Biochemist: The target is a eukaryotic translation initiation factor 3 subunit C N-terminal domain-containing protein from Neoptera: MAFSDEEEDTKRIVRSAKEKRYEELMNLIRNIRNYKKIKDMSSMLTSFEDLMRAYTKALPVISKEENGQTPRFYVRCLVEMDDFITEVWEFREGR

The starting nanobody, numbered sequentially rather than by an antibody scheme, is: QVQLVESGGGLVQPGRSLRLSCAASGYSYIRLGAAWYRQAPGKQRELVASIRLLGKTKYADSVKGRFTISRDNGKNTVYLQMNSLKPEDTAVYYCNVFMSDYWGQGTQVTVSS

Modelled complex:
Amino acid sequence: MAFSDEEEDTKRIVRSAKEKRYEELMNLIRNIRNYKKIKDMSSMLTSFEDLMRAYTKALPVISKEENGQTPRFYVRCLVEMDDFITEVWEFREGR
Amino acid sequence: QVQLVESGGGLVQPGRSLRLSCAASGYSYIRLGAAWYRQAPGKQRELVASIRLLGKTKYADSVKGRFTISRDNGKNTVYLQMNSLKPEDTAVYYCNVFMSDYWGQGTQVTVSS
Repeated sequence: MAFSDEEEDTKRIVRSAKEKRYEELMNLIRNIRNYKKIKDMSSMLTSFEDLMRAYTKALPVISKEENGQTPRFYVRCLVEMDDFITEVWEFREGR
Repeated sequence: QVQLVESGGGLVQPGRSLRLSCAASGYSYIRLGAAWYRQAPGKQRELVASIRLLGKTKYADSVKGRFTISRDNGKNTVYLQMNSLKPEDTAVYYCNVFMSDYWGQGTQVTVSS
């Protein structure tokens, strides 16, 4: 990796902001999955709300990195959550 | 803690339409899922329509083709468009959201000549 000091500093700043935003999202997704496993619904739902909020905050970085597309890891999390929420709701309804 | 306020009910003739609204305030899970229920006097509360996180909907057979559930996540509001109303639709209508233990006051819909 051969970068000039100015070029490396600029790349380091961009990568650091990207890395921070993506790391935050991945940590929240991991937490959601863990809380789901141990059946801690309250913590799981709180983490999901935090994830959606963190995603909104990360939109400037994500839009640039993903060419305006929604990242597949986030779509997967939403689908998993949708299926889980529906399953829980239908169980409480007696179905 | 979530607070749910239903509105838009009233007295209408058979065949008419109404649009119900459910405003959620406080800490709300409306975007995770929402539903409309109804309860006529002396009857159990029944599911009328639901909408899930990713937008799929479900309807009671008695209202399919006549009622449409929708929502506006930006306004924390859920709607029920009720077309071709029948006397059998007379009830108090309630909304609810995923895992809420609380119910609002509901909104009365009366369909009568």

Structural biologist: Every structure and outcome here comes from computational prediction, with nothing measured in an assay.

Biochemist: The first design is R52N. The binder's Arg52, in CDR2, forms salt bridges with the target's Asp82 and Asp83 and hydrogen-bonds to Thr86. Would this hurt its grip?

Structural biologist: Yes, predicted binding weakens. Asn52 hydrogen-bonds to Asp82 but loses the salt bridges and Thr86. This acidic patch probably needs a long, positive side chain.

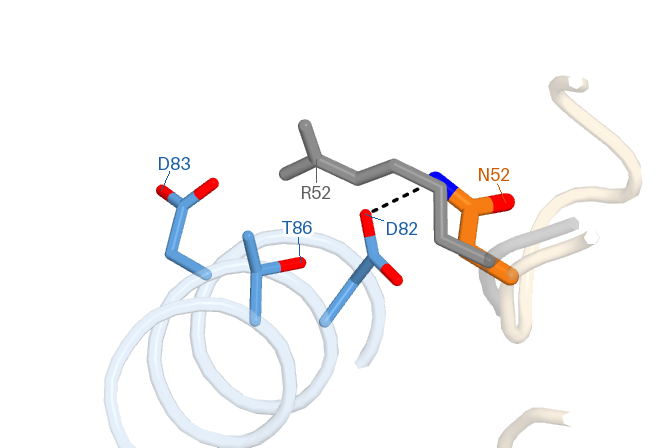
R52N beside target Asp82, Asp83 and Thr86, with the old side chain gray, the new one orange and target residues blue. In every panel, a dashed line is a polar contact in that particular model; some don't hold up in repeat predictions, and the text doesn't count them.

Biochemist: Next, R52S comes with D101W in CDR3, where Asp101 pairs with the target's Arg92. I claim this beats the running best. Agree?

Structural biologist: Disagree; it is predicted to bind worse. Ser52 only hydrogen-bonds to Asp82, and Trp101 lies against Arg92. Both positions give up salt bridges, so either could be responsible.

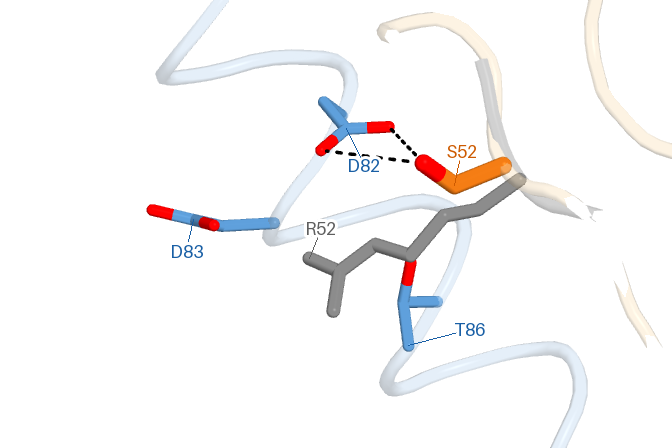
R52S with target Asp82, Asp83 and Thr86.

Biochemist: Leu54, in CDR2, packs against the target's Leu78, Val79 and Asp82. Is L54Y beneficial?

Structural biologist: No, it is predicted to be highly detrimental. No reliable bound structure emerges, so I can only infer that tyrosine fits this spot less well than leucine.

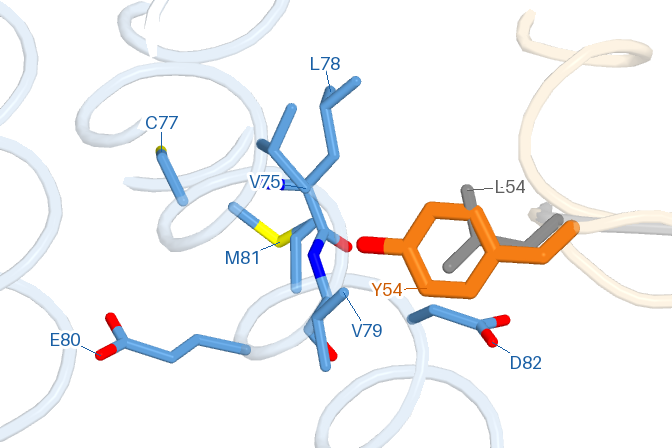
L54Y laid onto the earlier design's pose, with target Leu78, Val79, Asp82 and their neighbours.

Biochemist: R52N returns, alongside V97I in CDR3, where Val97 grazes the target's Trp89. Does the pair raise, lower or preserve binding?

Structural biologist: It lowers predicted binding. Ile97 remains peripheral, Asn52 again lacks the salt bridges, and the binder's framework Tyr37 loses its hydrogen bond to Trp89. Isoleucine offers no apparent rescue.

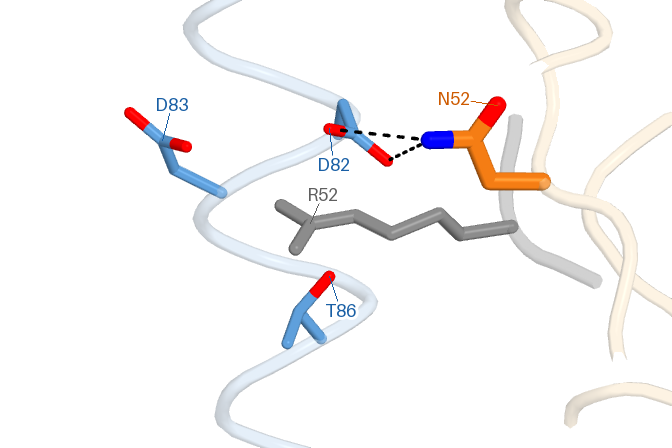
R52N with target Asp82, Asp83 and Thr86.

Biochemist: Ala35, in CDR1, rests on the target's Trp89, and Lys58, in CDR2, sits near the target's like-charged Arg95. Would A35S with K58R hurt?

Structural biologist: No, binding is expected to hold about steady. Ser35 still meets Trp89, and Arg58 pairs with the target's Glu90, while Tyr37 loses its Trp89 hydrogen bond. Gain and loss may cancel. The starting design remains the running best.

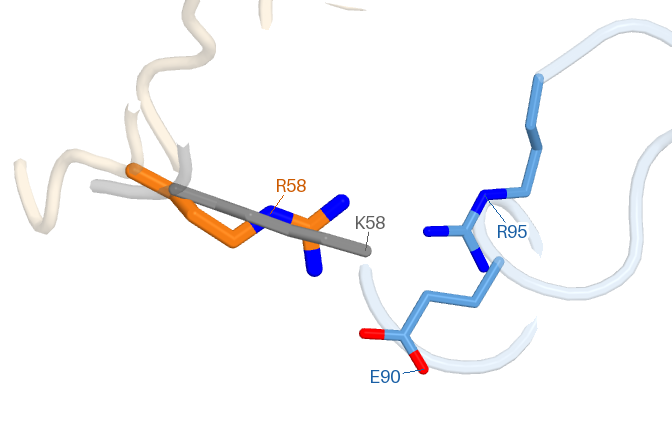
K58R with target Glu90 and Arg95.

Biochemist: Now R31M, K58N and F98E. Arg31, in CDR1, touches the target's Met52, and Lys58 is near Arg95. Phe98, in CDR3, contacts the target's Met41, Leu45, Ile85, Val88 and Trp89. A better binder, agree or disagree?

Structural biologist: Disagree; the prediction is far worse, with no trustworthy pose. Burying glutamate's charge in that hydrophobic patch is a plausible cause, though the substitutions aren't separated.

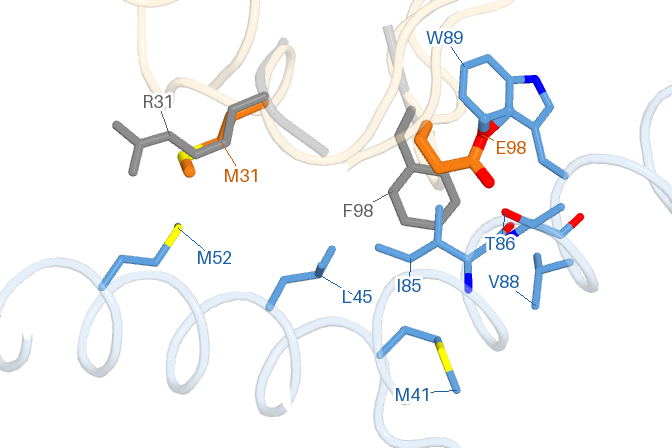
F98E and R31M with target Met41, Leu45, Met52, Ile85, Val88 and Trp89.

Biochemist: Leu32, in CDR1, lies against the target's Phe48 and Ile85. Can L32W be regarded as beneficial?

Structural biologist: Yes, the prediction improves, and this becomes the running best. Trp32 keeps those contacts and also reaches the target's Leu45, Glu49 and Met52. Its broad ring probably covers helical surface that leucine leaves exposed.

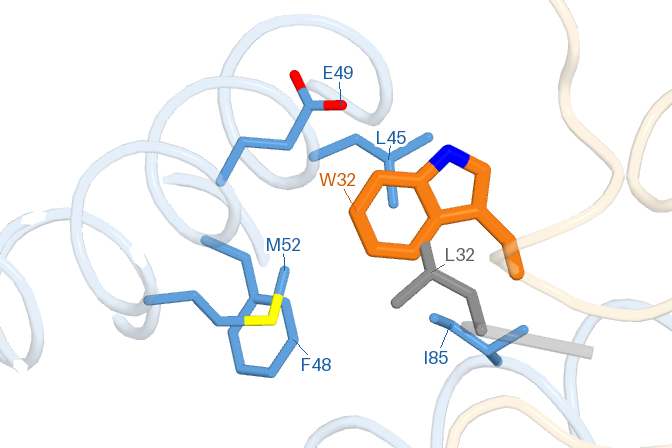
L32W with target Leu45, Phe48, Glu49, Met52 and Ile85.

Biochemist: On that background come L53I and N96A. Leu53, in CDR2, packs against the target's Phe48, Met81 and Asp82, and its backbone hydrogen-bonds to Asp82. Asn96, in CDR3, brushes Trp89. Which way does binding go?

Structural biologist: Sharply down, in the prediction. Ile53 loses Met81, Ala96 still only brushes Trp89, and the binder's Met99 leaves the target's Met41. Isoleucine's branching near the backbone may fit poorly, but these modest changes don't fully explain the drop.

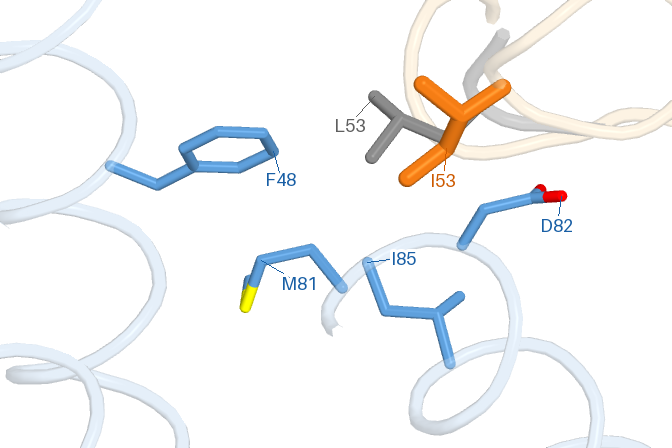
L53I with target Phe48, Met81, Asp82 and Ile85.

Biochemist: In the running best, CDR1's Tyr27 hydrogen-bonds to the target's Glu49, while Leu53 and Phe98 hold their hydrophobic patches. Would Y27L, L53P and F98M weaken the grip?

Structural biologist: Yes, greatly, as modelled. Leu27 makes no stable contact. Pro53 touches Asp82 and Ile85 but loses Phe48, Met81 and the backbone hydrogen bond. Met98 gives up Met41 and Leu45. New backbone bonds elsewhere apparently cannot make up for these losses.

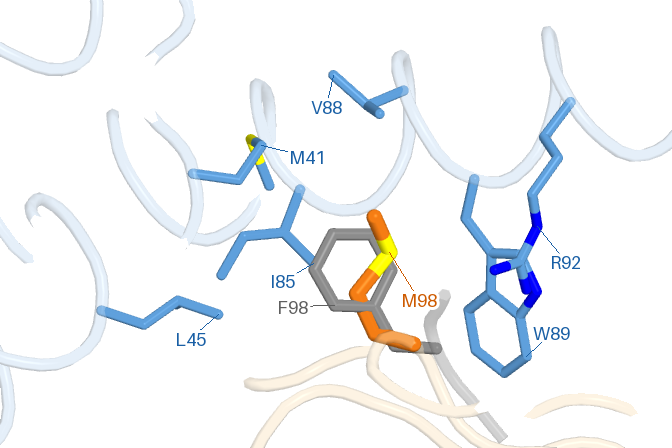
F98M with target Met41, Leu45, Ile85, Val88, Trp89 and Arg92.

Biochemist: F98L alone replaces the ring lying between the target's Met41, Leu45, Ile85, Val88 and Trp89. Suppose I call that an improvement?

Structural biologist: I disagree; predicted binding is far worse. Like methionine, Leu98 gains a backbone hydrogen bond to Arg92 but loses Met41 and Leu45. Being hydrophobic seems insufficient without the reach to span this patch.

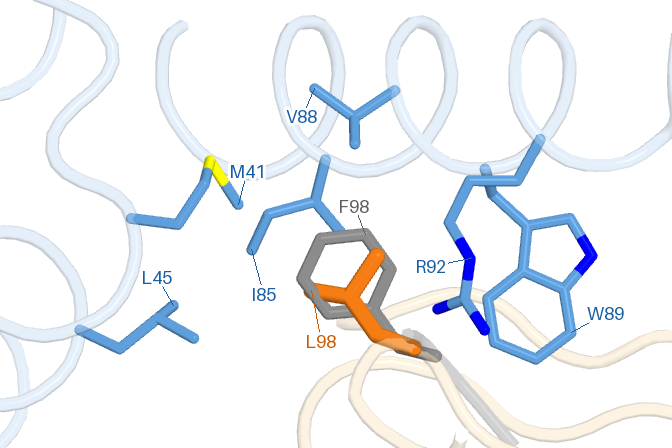
F98L with target Met41, Leu45, Ile85, Val88, Trp89 and Arg92.

Biochemist: Trp32 covers the target's Leu45, Phe48, Glu49, Met52 and Ile85, Leu53 meets Phe48, Met81 and Asp82, and CDR3's Met99 touches Met41. Do W32F, L53I and M99R help?

Structural biologist: No, they are computed to be very harmful. Phe32 loses Met52, Ile53 loses Met81 and its backbone hydrogen bond, and Arg99 still touches Met41. Thinner packing may be responsible, though no substitution is isolated.

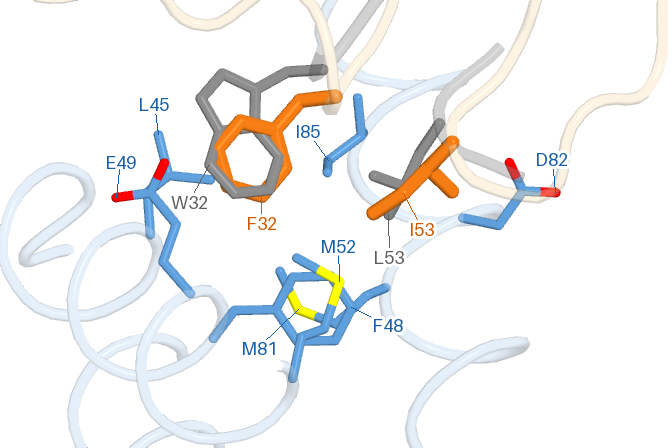
W32F and L53I with target Leu45, Phe48, Glu49, Met52, Met81, Asp82 and Ile85.

Biochemist: R52I replaces the arginine on the target's aspartates, and F98Y alters the ring between Met41 and Trp89. Is binding raised, lowered or preserved?

Structural biologist: The prediction lowers it steeply and gives no dependable complex. Isoleucine cannot form salt bridges, and tyrosine brings a hydroxyl to a hydrophobic site. Either or both could matter.

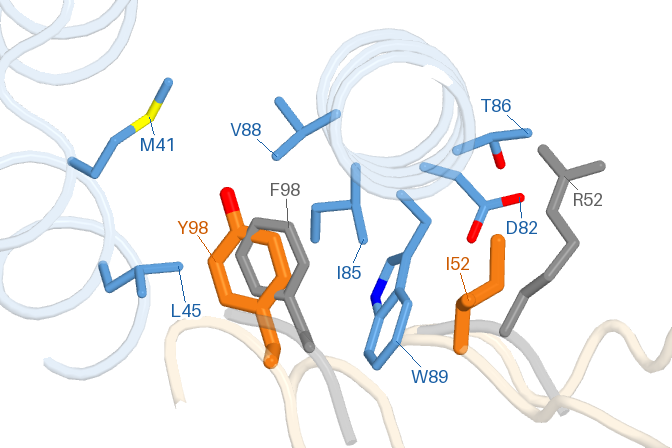
F98Y and R52I with target Met41, Leu45, Asp82, Ile85, Thr86, Val88 and Trp89.

Biochemist: Take L53F with M99D, where Leu53 contacts the target's Phe48, Met81 and Asp82, and Met99 contacts Met41. Would they hurt?

Structural biologist: No, they improve predicted binding and give a new running best. Phe53 keeps leucine's contacts and adds the target's Met52 and Leu78. Asp99 trades Met41 for a salt bridge with Arg92, and the binder's Leu54 gains a backbone hydrogen bond to Asp82. Fuller packing and charge pairing may both contribute.

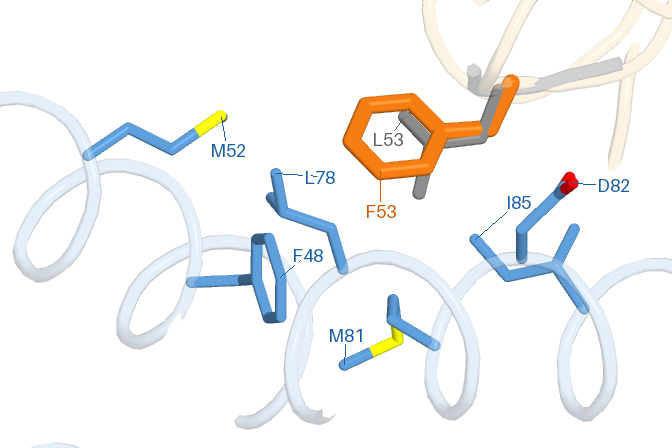
L53F with target Phe48, Met52, Leu78, Met81, Asp82 and Ile85.

Biochemist: In this running best, Lys58 forms a salt bridge with the target's Glu90. I claim K58N binds better. Agree?

Structural biologist: Disagree; it is predicted to be about equal, so Lys58 stays. Asn58 has no lasting target contact, and Tyr27 comes away from Glu49. Both interactions seem dispensable, perhaps because they are exposed to water.

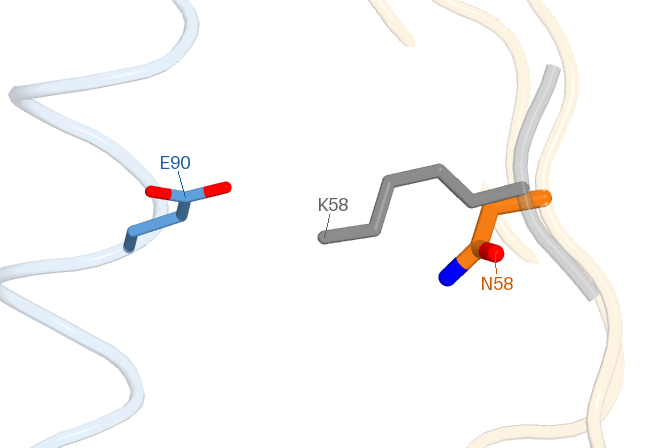
K58N with target Glu90.

Biochemist: Now S28G, G33F and A34S, all in CDR1. Ser28 makes no consistent contact, while Gly33 and Ala34 just skim the target's Trp89. Are they beneficial?

Structural biologist: Yes, by prediction, and all three carry forward. Phe33 packs against the target's Thr86 and Trp89, while Gly28 and Ser34 make no stable contact. The binder's Tyr37 and Asn96 settle onto Trp89 as Ala35 leaves it, and Tyr27 releases Glu49. Better enclosure of Trp89 is a plausible reason, but the credit belongs to the group.

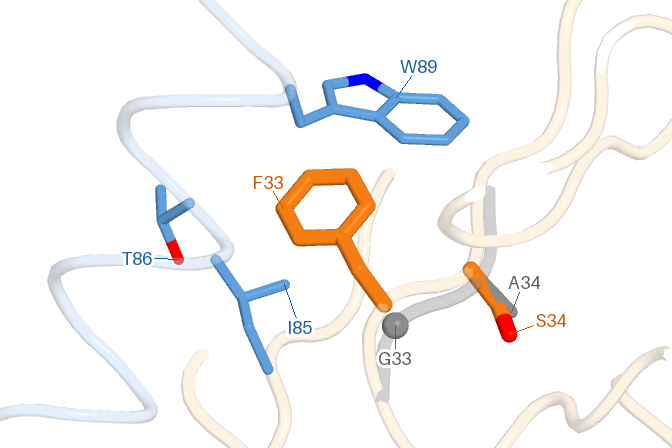
G33F and A34S with target Ile85, Thr86 and Trp89.

Biochemist: F33T replaces that ring on Thr86 and Trp89, and L54A shortens the leucine on the target's Leu78, Val79 and Asp82. What happens to binding?

Structural biologist: It is predicted to fall heavily, with no credible pose. Both smaller side chains probably leave gaps, and their effects can't be separated.

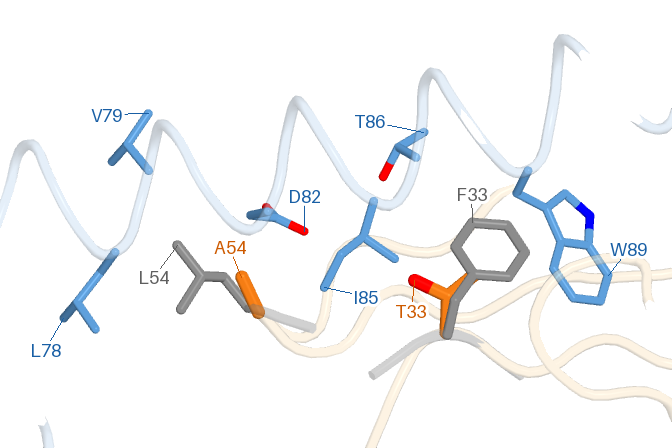
L54A and F33T laid onto the earlier design's pose, with target Leu78, Val79, Asp82, Ile85, Thr86 and Trp89.

Biochemist: Which design is best overall?

Structural biologist: The one carrying S28G, L32W, G33F, A34S, L53F and M99D. It has a confidently modelled interface and is predicted to bind far better than the start: QVQLVESGGGLVQPGRSLRLSCAASGYGYIRWFSAWYRQAPGKQRELVASIRFLGKTKYADSVKGRFTISRDNGKNTVYLQMNSLKPEDTAVYYCNVFDSDYWGQGTQVTVSS

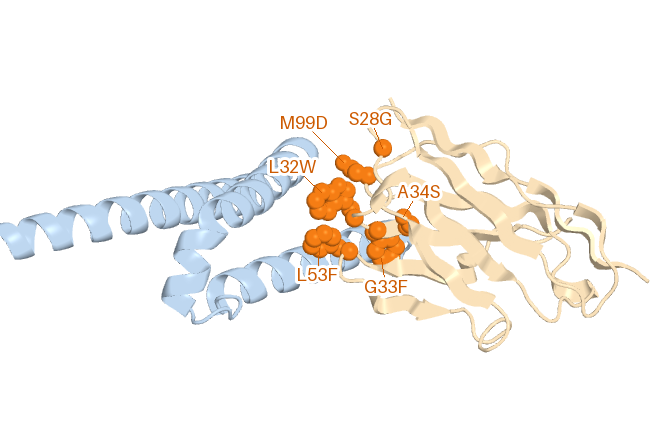
The final complex, with the target pale blue, the binder pale orange and side chains that differ from the start as orange spheres.

Biochemist: So what does this target want from a binder?

Structural biologist: The predictions favor broad aromatic coverage of its helices. The binder's Trp32 covers the patch around Phe48, and Phe98 spans from Met41 to Trp89. Leu54 suits Leu78 and Val79. Phe53 against Phe48 and Met52, and Phe33 against Trp89, also look favorable, though each arrives with other substitutions.

Around that packing, they favor complementary polar groups: the binder's Arg52 against Asp82 and Asp83, and probably Asp99 against Arg92. Tyr37 hydrogen-bonds to the target's Trp89 and Glu93, while position 58 appears tolerant.

They disfavor removing the charge at binder position 52, or placing tyrosine at 54 or leucine at 98. Designs with isoleucine or proline at 53, or other replacements for Phe98, also fare badly, though only in combinations. A new hydrogen bond or salt bridge is not enough by itself to improve the prediction, especially when it costs hydrophobic packing.